# Mutating an antibody Fv against a sigma-70 region 4 protein

Target, an RNA polymerase sigma-70 region 4 domain-containing protein from Anaerosphaera multitolerans: MHFNNETVEFLLRNYLELKAVNSNRFLLIENAQNSIKSNEIKEKYNTVALKLNMLENAINCLSEIEIKVIEKRCLNNLTWKQVTSFVGYSERQCKNIKKKALKNLSE

Starting Fv, heavy and light variable domains: VH: EVKLLESGGGLVQPGGSLKLSCAASGFDFKYYEMNWVRQAPGKGLEWIGEIEPLTGATNYTPSLKDKFIISRDNAKNTLYLQMIKVRSEDTALYYCVRDLRGGLNRVSWGQGTLVTVSA VL: QAVVTQESALTTSPGETVTLTCRSSTGAVTEIHYANWVQEKPDHLFTGLIGGTSNRNPGVPARFSGSLIGDKAALTITGAQTEDEAIYFCALLIDKLWVFGGGTKLTVL

Co-folded model of the target and the binder:
């Protein structure tokens, strides 16, 4: 399955929240015996888990600089100025690194 | 394959100084913020501070400011902790920790080095 | 000055599910606090379990999960094992400072 760049960026920017919410769904599923909404929670969990697992596998194929730029910009919500301070590349270079990383994650 | 190895611990007298090192391998050290954390005997964990990868900007637990100097040498893949005018309460295991945020599963801990301050 | 609070001790049995919590004195714990969970085993052996609230470190068993429950960060062990007996610390990034909790001693009987 392929994602477009907008979907990939959405998943990255919301990654921590999506993981936390899905961890809660997992706990509800594991502890449910005869839940009225058990199937609905399971479907939401599986849909999000599939997307996150595909993203995580694709991240393993990125270079270390791509991972760091994506992490600082998207997961940590740092400004471009702050990202450049962390990685030592210009803002233009960091934007190009992000663009390449998103393309690679889109498969 | 990420390895963090602290060294330079040992016995030091009150009022003395000591410089700890952390040798890093298995990752691109220059891209990672690094941290020092300590554990005194019978106590919990205490964050000492962090250092940014490129600028070398540091941030410390306020009560520990002026007791420690964190520095790094990216050419040598080494993190340092300079301890200043040590006191008995500085007796602890000192740990080197990579990137406590861990947003993409990248948090790593060293094995620690023991500093003993003996009067 | 922020304080991070954990249960001092919890007891569970092999196969049971147990949840440890991590509360901040400054308000609700959210994903911006980057909750970090670390396991301490005998001889002061620290193993990072979870960072960024819910991201397991490589090699950490799947029975460990991190989440946000109510206003707290949580570490849940689903199907606890005897080797999970340890002290568990959380850390939160609050106002640019990392603050560790006091640790939870988990006993598995």

The site is mostly helical. Heavy-chain loops face target E64, I65, K68, K72 and F86, while heavy L104 lies against target Y15, I59, E71 and L75. The light chain runs mainly along the target stretch from Y15 to L27.

All structures and effects here are computed, not measured, by comparing predicted interfaces. Each mutant is compared with the parent sequence, the best design so far. Numbering is sequential along each chain, and residues not marked heavy or light belong to the target.

## 1. Heavy Y32L and heavy G103Y

Heavy Y32 hydrogen-bonds to target E64 and rests against K68, while heavy G103 grazes Y15 and L75. The mutant is predicted to diminish binding sharply. No reliable pose emerges, but leucine cannot make the hydrogen bond, and a tyrosine may not fit where glycine sat.

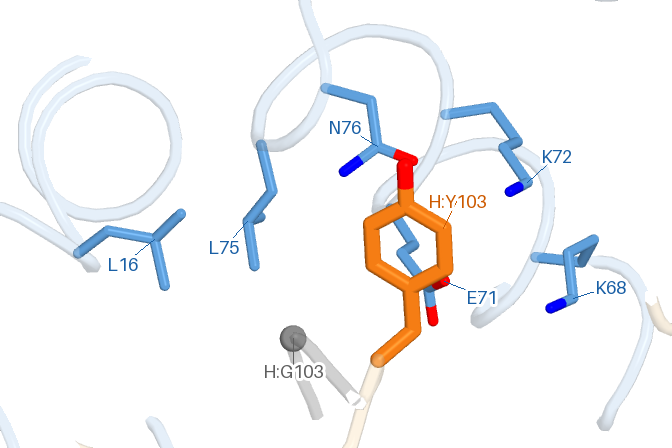
Heavy G103Y overlaid on the parent pose near target E71 and L75, with the old side chain gray, the new one orange and target residues blue. Throughout, dashed lines are the polar contacts of just the one model drawn; the discussion ignores those that don't recur across predictions.

## 2. Heavy Y32W and light N55Y

Heavy Y32 contacts target E64 and K68, and light N55 hydrogen-bonds to Y15. Predicted binding falls. The pose is too uncertain to assign contacts, though both replacements are larger and could crowd existing hydrogen bonds.

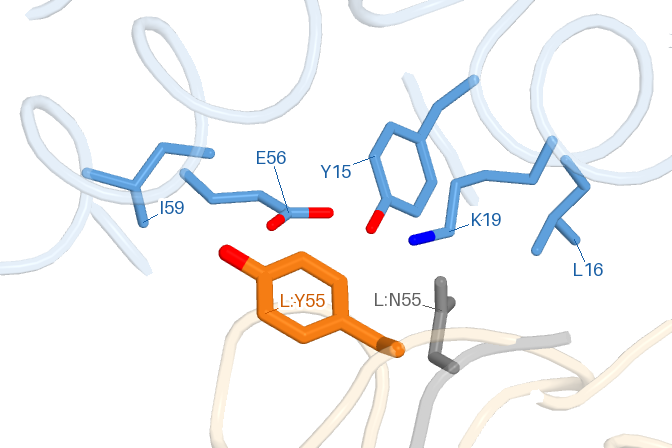
Light N55Y with target Y15, L16 and K19.

## 3. Heavy F27K and heavy Y31V

Heavy F27 only brushes target E64, and heavy Y31 leans on I65. A large loss of binding is predicted, with no dependable pose. Valine may be too short to reach I65, and replacing phenylalanine with lysine may unsettle CDR-H1.

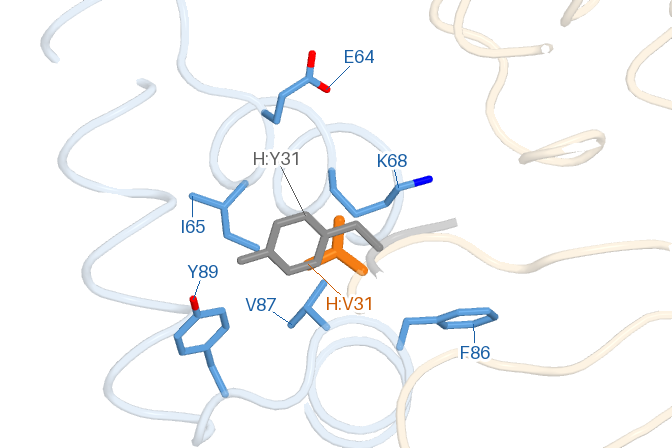
Heavy Y31V with target E64, I65 and Y89.

## 4. Heavy D28Q and heavy P53S

Heavy D28 sits near the similarly charged target E64, and heavy P53 presses against F86. The pair is predicted to diminish binding. The Fv shifts, leaving heavy Q28 faintly touching L16 and L75, and heavy S53 near A20. Any relief of repulsion may be outweighed by losing proline's rigidity and packing.

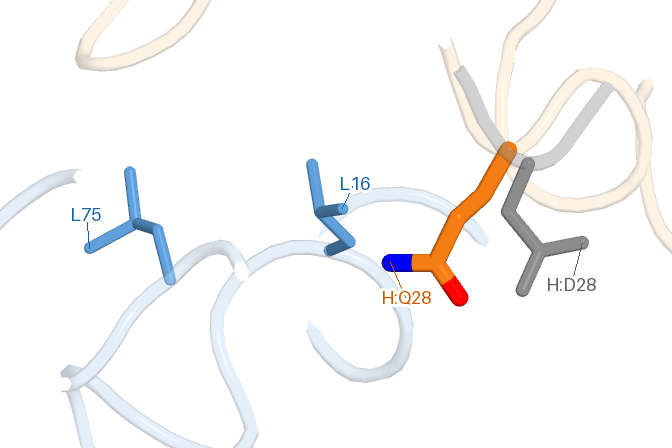
Heavy D28Q with target L16 and L75, the parent overlaid on the mutant pose.

## 5. Heavy L54T and heavy T55S

Heavy L54 skims the target from T84 to G88, and heavy T55 skims S85. Together the mutations are predicted to boost binding, and the mutant becomes the parent sequence.

Heavy T54 hydrogen-bonds to the backbone of F86 and V87 and fits against V87 and G88, while heavy S55 remains peripheral. A polar side chain plausibly suits the exposed backbone at this helix end better than leucine, although neither mutation is tested alone.

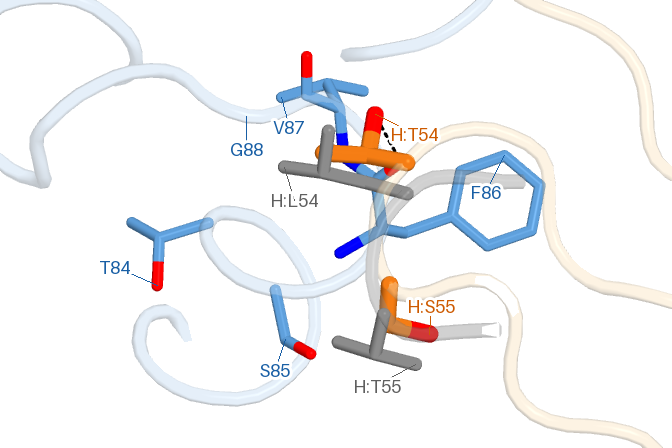
Heavy L54T and T55S with target T84 through G88.

## 6. Heavy Y31S and heavy E33D

Heavy Y31 now touches target E64 and I65 and hydrogen-bonds to Y89. Heavy E33 forms a salt bridge with K72 and contacts F86. Modelled binding drops steeply.

Heavy S31 makes only glancing contacts, and heavy D33 keeps F86 but loses the salt bridge. Both side chains are probably too short for their former partners.

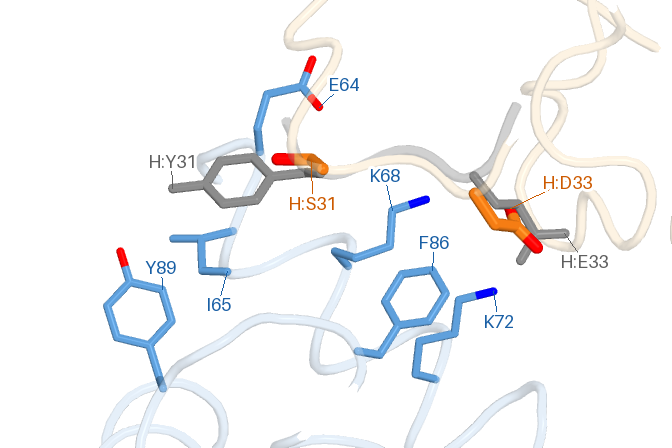
Heavy Y31S and E33D with target I65, K72, F86 and Y89.

## 7. Heavy F27Y and heavy T54Q

Heavy F27 lies at the fringe of target E64, and heavy T54 bonds to the backbone of F86 and V87. The prediction is a boost in binding, so both mutations are carried forward.

Heavy Y27 has no consistent target contact. Heavy Q54 lies along F86, V87 and G88, and the backbones of heavy Q54 and S55 hydrogen-bond to those of F86 and S85, respectively. This pairing may explain the gain, despite lost light-chain packing against K19 and Y15.

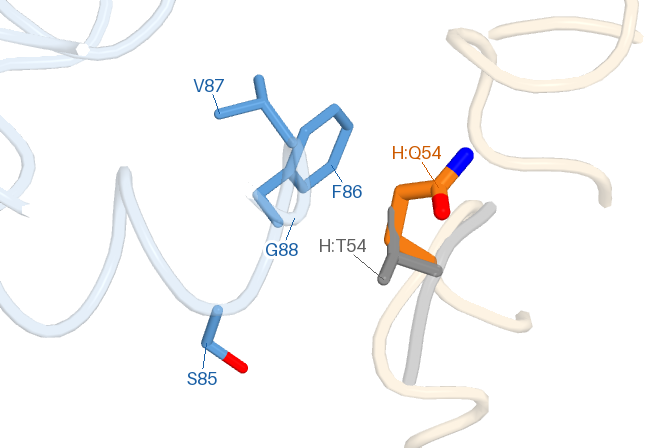
Heavy T54Q with target S85 through G88.

## 8. Heavy S55Y and heavy N105E

Heavy S55 pairs with the backbone of target S85, and heavy N105 hydrogen-bonds to E71. These mutations are predicted to diminish binding greatly.

Heavy Y55 touches N24 instead, and both CDR-H2 backbone bonds disappear. Heavy E105 contacts E71 and L75, placing one acid beside another. Bulk in the loop and charge repulsion could each contribute.

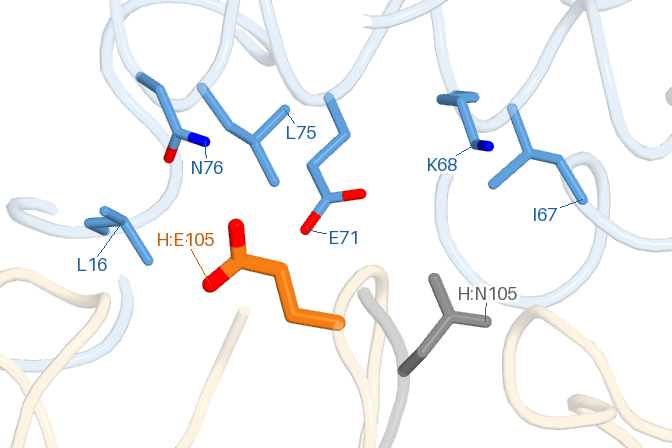
Heavy N105E with target K68, E71 and L75.

## 9. Heavy E52K and light T53R

Heavy E52 rests on target F86, while light T53 scarcely reaches A20. Binding is expected to be much weaker.

The Fv docks differently, with heavy K52 hydrogen-bonded to S23 and light R53 to N57. Added positive charge may be unwelcome near the target's lysines, but the changed pose obscures the cause.

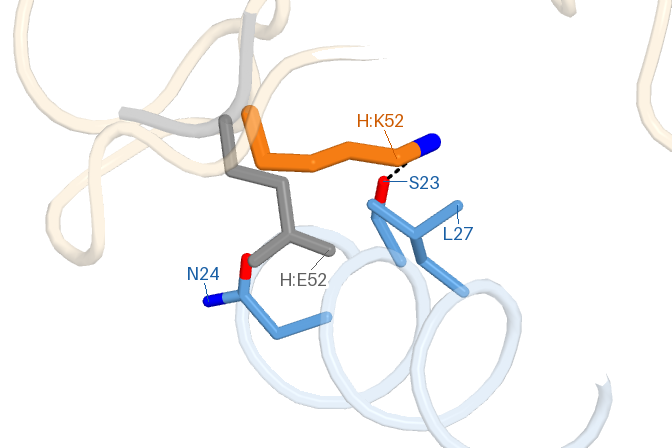
Heavy E52K with target S23, N24 and L27, the parent overlaid on the mutant pose.

## 10. Heavy E52D and light E31Q

Heavy E52 contacts target F86, and light E31 lies against L16 and the acidic E17. Predicted binding is diminished. Both new residues keep the same neighbors and the repulsion with E17 is gone, so the contacts do not explain the loss.

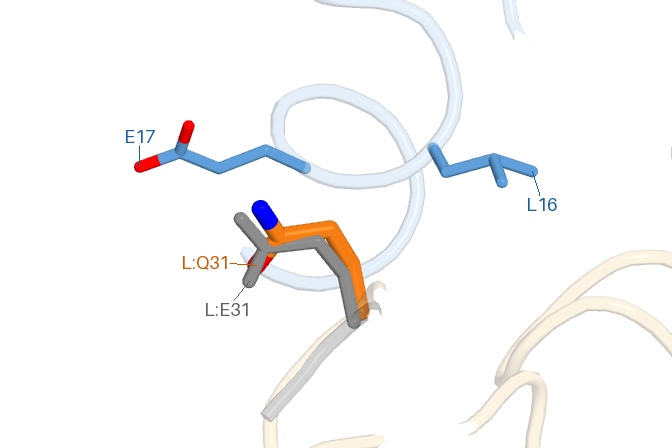
Light E31Q with target L16 and E17.

## 11. Heavy Y32W and heavy E52L

Heavy Y32 spans target E64 and K68, and heavy E52 meets F86. The mutant is predicted to bind less well.

Heavy W32 still hydrogen-bonds to E64, and heavy L52 still touches F86. However, the salt bridge from heavy D99 to K68 and the bond from heavy Y31 to Y89 vanish. New hydrogen bonds to S85 and N76 apparently fail to compensate.

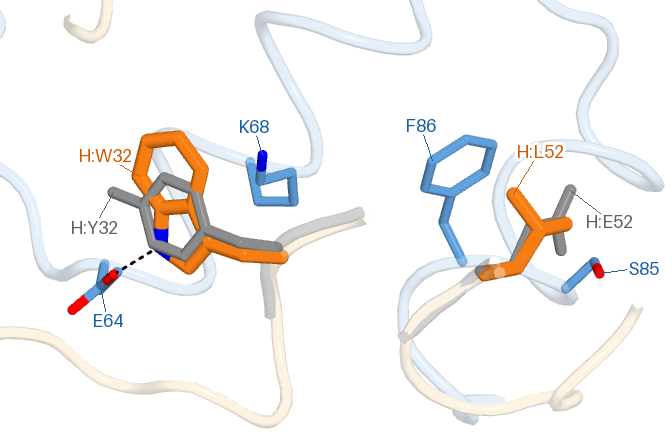
Heavy Y32W and E52L with target E64, K68 and F86.

## 12. Heavy Y32W and heavy P53N

Heavy Y32 bonds to target E64, and heavy P53 sits against F86. Computed binding is severely diminished, and the pose is unresolved. A larger ring in CDR-H1 and a looser CDR-H2 could disturb both contact patches at once.

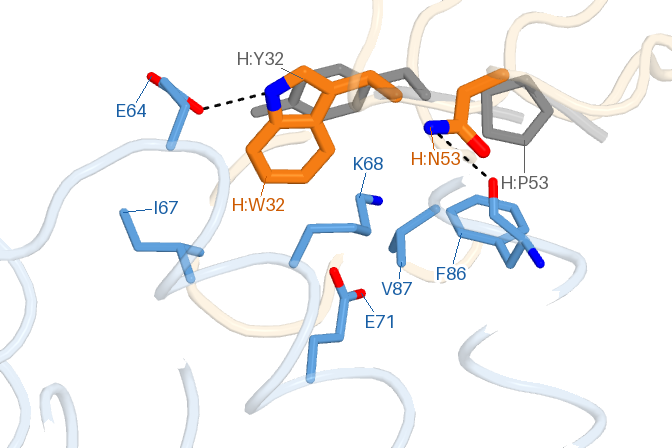
Heavy Y32W and P53N with target E64, K68 and F86.

## 13. Heavy Y31F and light S54N

Heavy Y31 touches target E64 and I65 and hydrogen-bonds to Y89, while light S54 bonds to the backbone of A20. The change is predicted to diminish binding.

Heavy F31 contacts I65 and Y89, and light N54 contacts K19. Both hydrogen bonds are lost, and packing alone seems not to replace them.

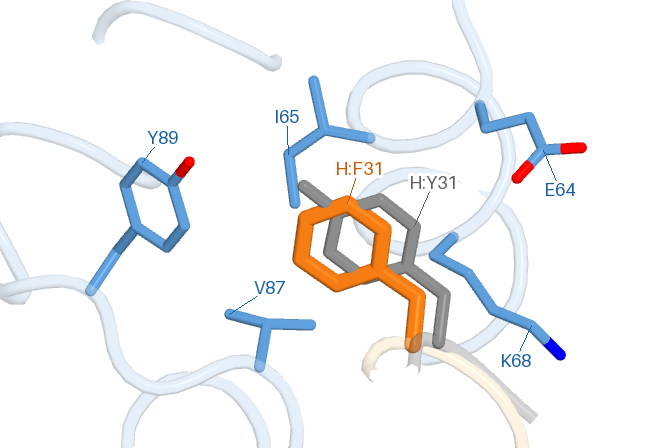
Heavy Y31F with target E64, I65 and Y89.

## 14. Heavy E52I and heavy P53A

Heavy E52 and P53 both bear on target F86. Replacing them is predicted to diminish binding substantially. In a different pose, heavy I52 meets S23 and L27, and heavy A53 grazes A20. The original pair probably helps seat CDR-H2 on F86.

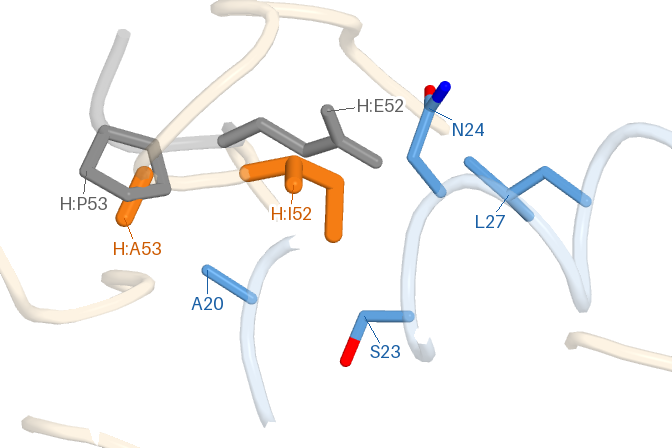
Heavy E52I and P53A with target A20, S23 and L27, the parent overlaid on the mutant pose.

## 15. Heavy L104F and light E31L

Heavy L104 sits among target Y15, I59, I67, E71 and L75, and light E31 adjoins L16 and E17. This combination is predicted to boost binding and becomes the parent sequence.

Heavy F104 keeps those neighbors and also reaches I70, suggesting that the ring fills a largely hydrophobic pocket more completely. Light L31 offers L16 a nonpolar partner without repelling E17. Either mutation, or both, could supply the gain.

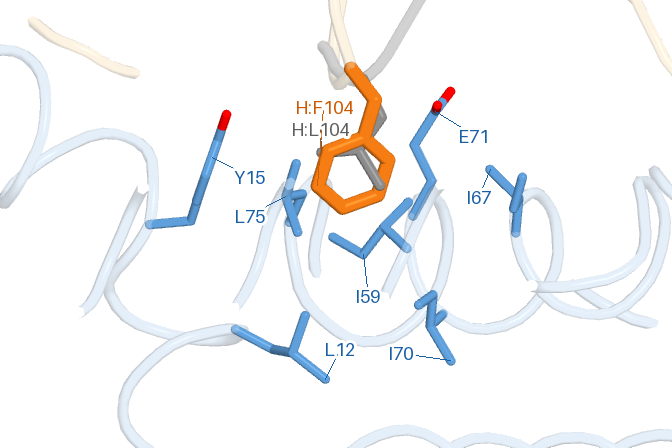
Heavy L104F with target Y15, I59, I67, I70, E71 and L75.

## 16. Heavy P53G and light Y34M

Heavy P53 contacts target F86, and light Y34 contacts L16. Weaker binding is predicted. Heavy G53 has no lasting target contact, and light M34 only brushes N76. Losing both rings likely costs more than new hydrogen bonds to E64, E71 and V87 recover.

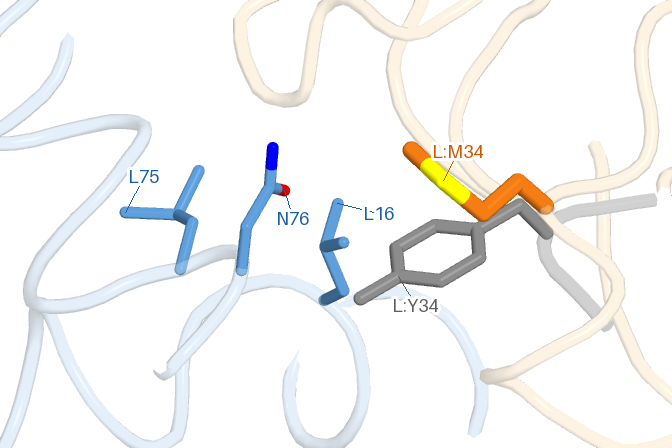
Light Y34M with target L16, L75 and N76.

## 17. Heavy Y31R and heavy Y32D

Heavy Y31 touches target E64, I65 and Y89, and heavy Y32 touches E64 and K68. Predicted binding is essentially unchanged, and the parent sequence stays.

Heavy R31 retains I65, heavy D32 forms a salt bridge with K68, and heavy E52 gains a hydrogen bond to S85. These may offset the lost tyrosine hydrogen bonds, so the rings appear not to be the only workable solution.

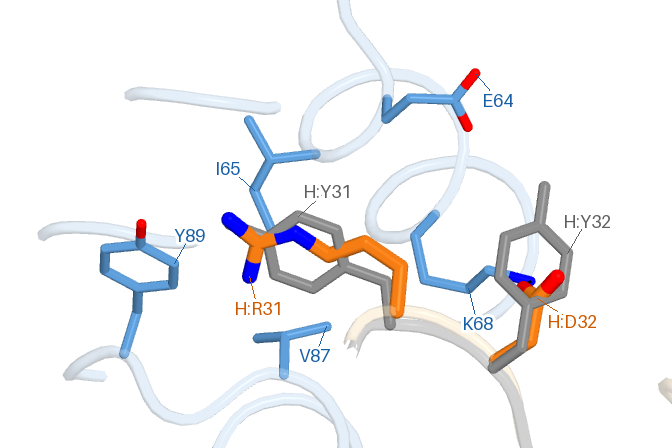
Heavy Y31R and Y32D with target E64, I65, K68 and Y89.

## What the predictions favor

The best design is mutant 15, carrying heavy F27Y, L54Q, T55S and L104F plus light E31L. Its interface is modelled with confidence, and it is predicted to bind far better than the starting Fv.

Final sequence: VH: EVKLLESGGGLVQPGGSLKLSCAASGYDFKYYEMNWVRQAPGKGLEWIGEIEPQSGATNYTPSLKDKFIISRDNAKNTLYLQMIKVRSEDTALYYCVRDLRGGFNRVSWGQGTLVTVSA VL: QAVVTQESALTTSPGETVTLTCRSSTGAVTLIHYANWVQEKPDHLFTGLIGGTSNRNPGVPARFSGSLIGDKAALTITGAQTEDEAIYFCALLIDKLWVFGGGTKLTVL

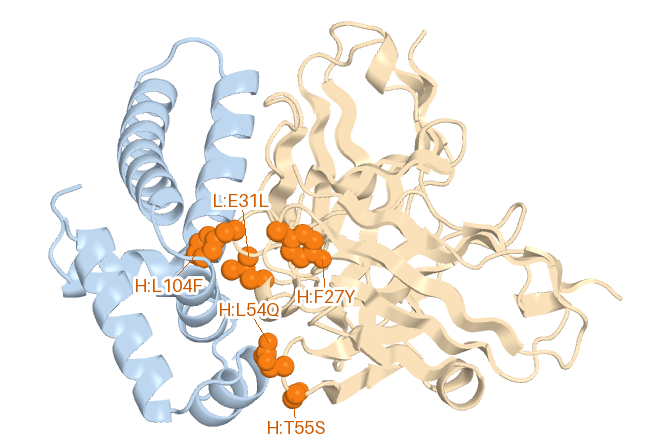
The final complex, with the target pale blue, the Fv pale orange and side chains that differ from the start as orange spheres.

The predictions favor a large hydrophobic residue at heavy 104, in the pocket lined by target Y15, I59, I67, I70 and L75. Near target L16 and E17, they favor nonpolar light L31 alongside aromatic light Y34. At target S85 through G88, they favor a polar heavy 54 and a small heavy 55 that allow backbone pairing, with heavy E52 and P53 against F86. Every mutant altering either of those last two fares worse, though always with a second mutation present.

The charged face is best matched by salt bridges from heavy E33 to target K72, heavy D99 to K68 and heavy R106 to E64. Heavy 31 and 32 suit tyrosines that both pack and hydrogen-bond, although an arginine and aspartate pair does about as well. The changes to avoid, each judged from paired mutations, are short side chains at heavy 31 or 33, tryptophan at heavy 32, bulk at heavy 55 or 103, and an acid at heavy 105 facing target E71.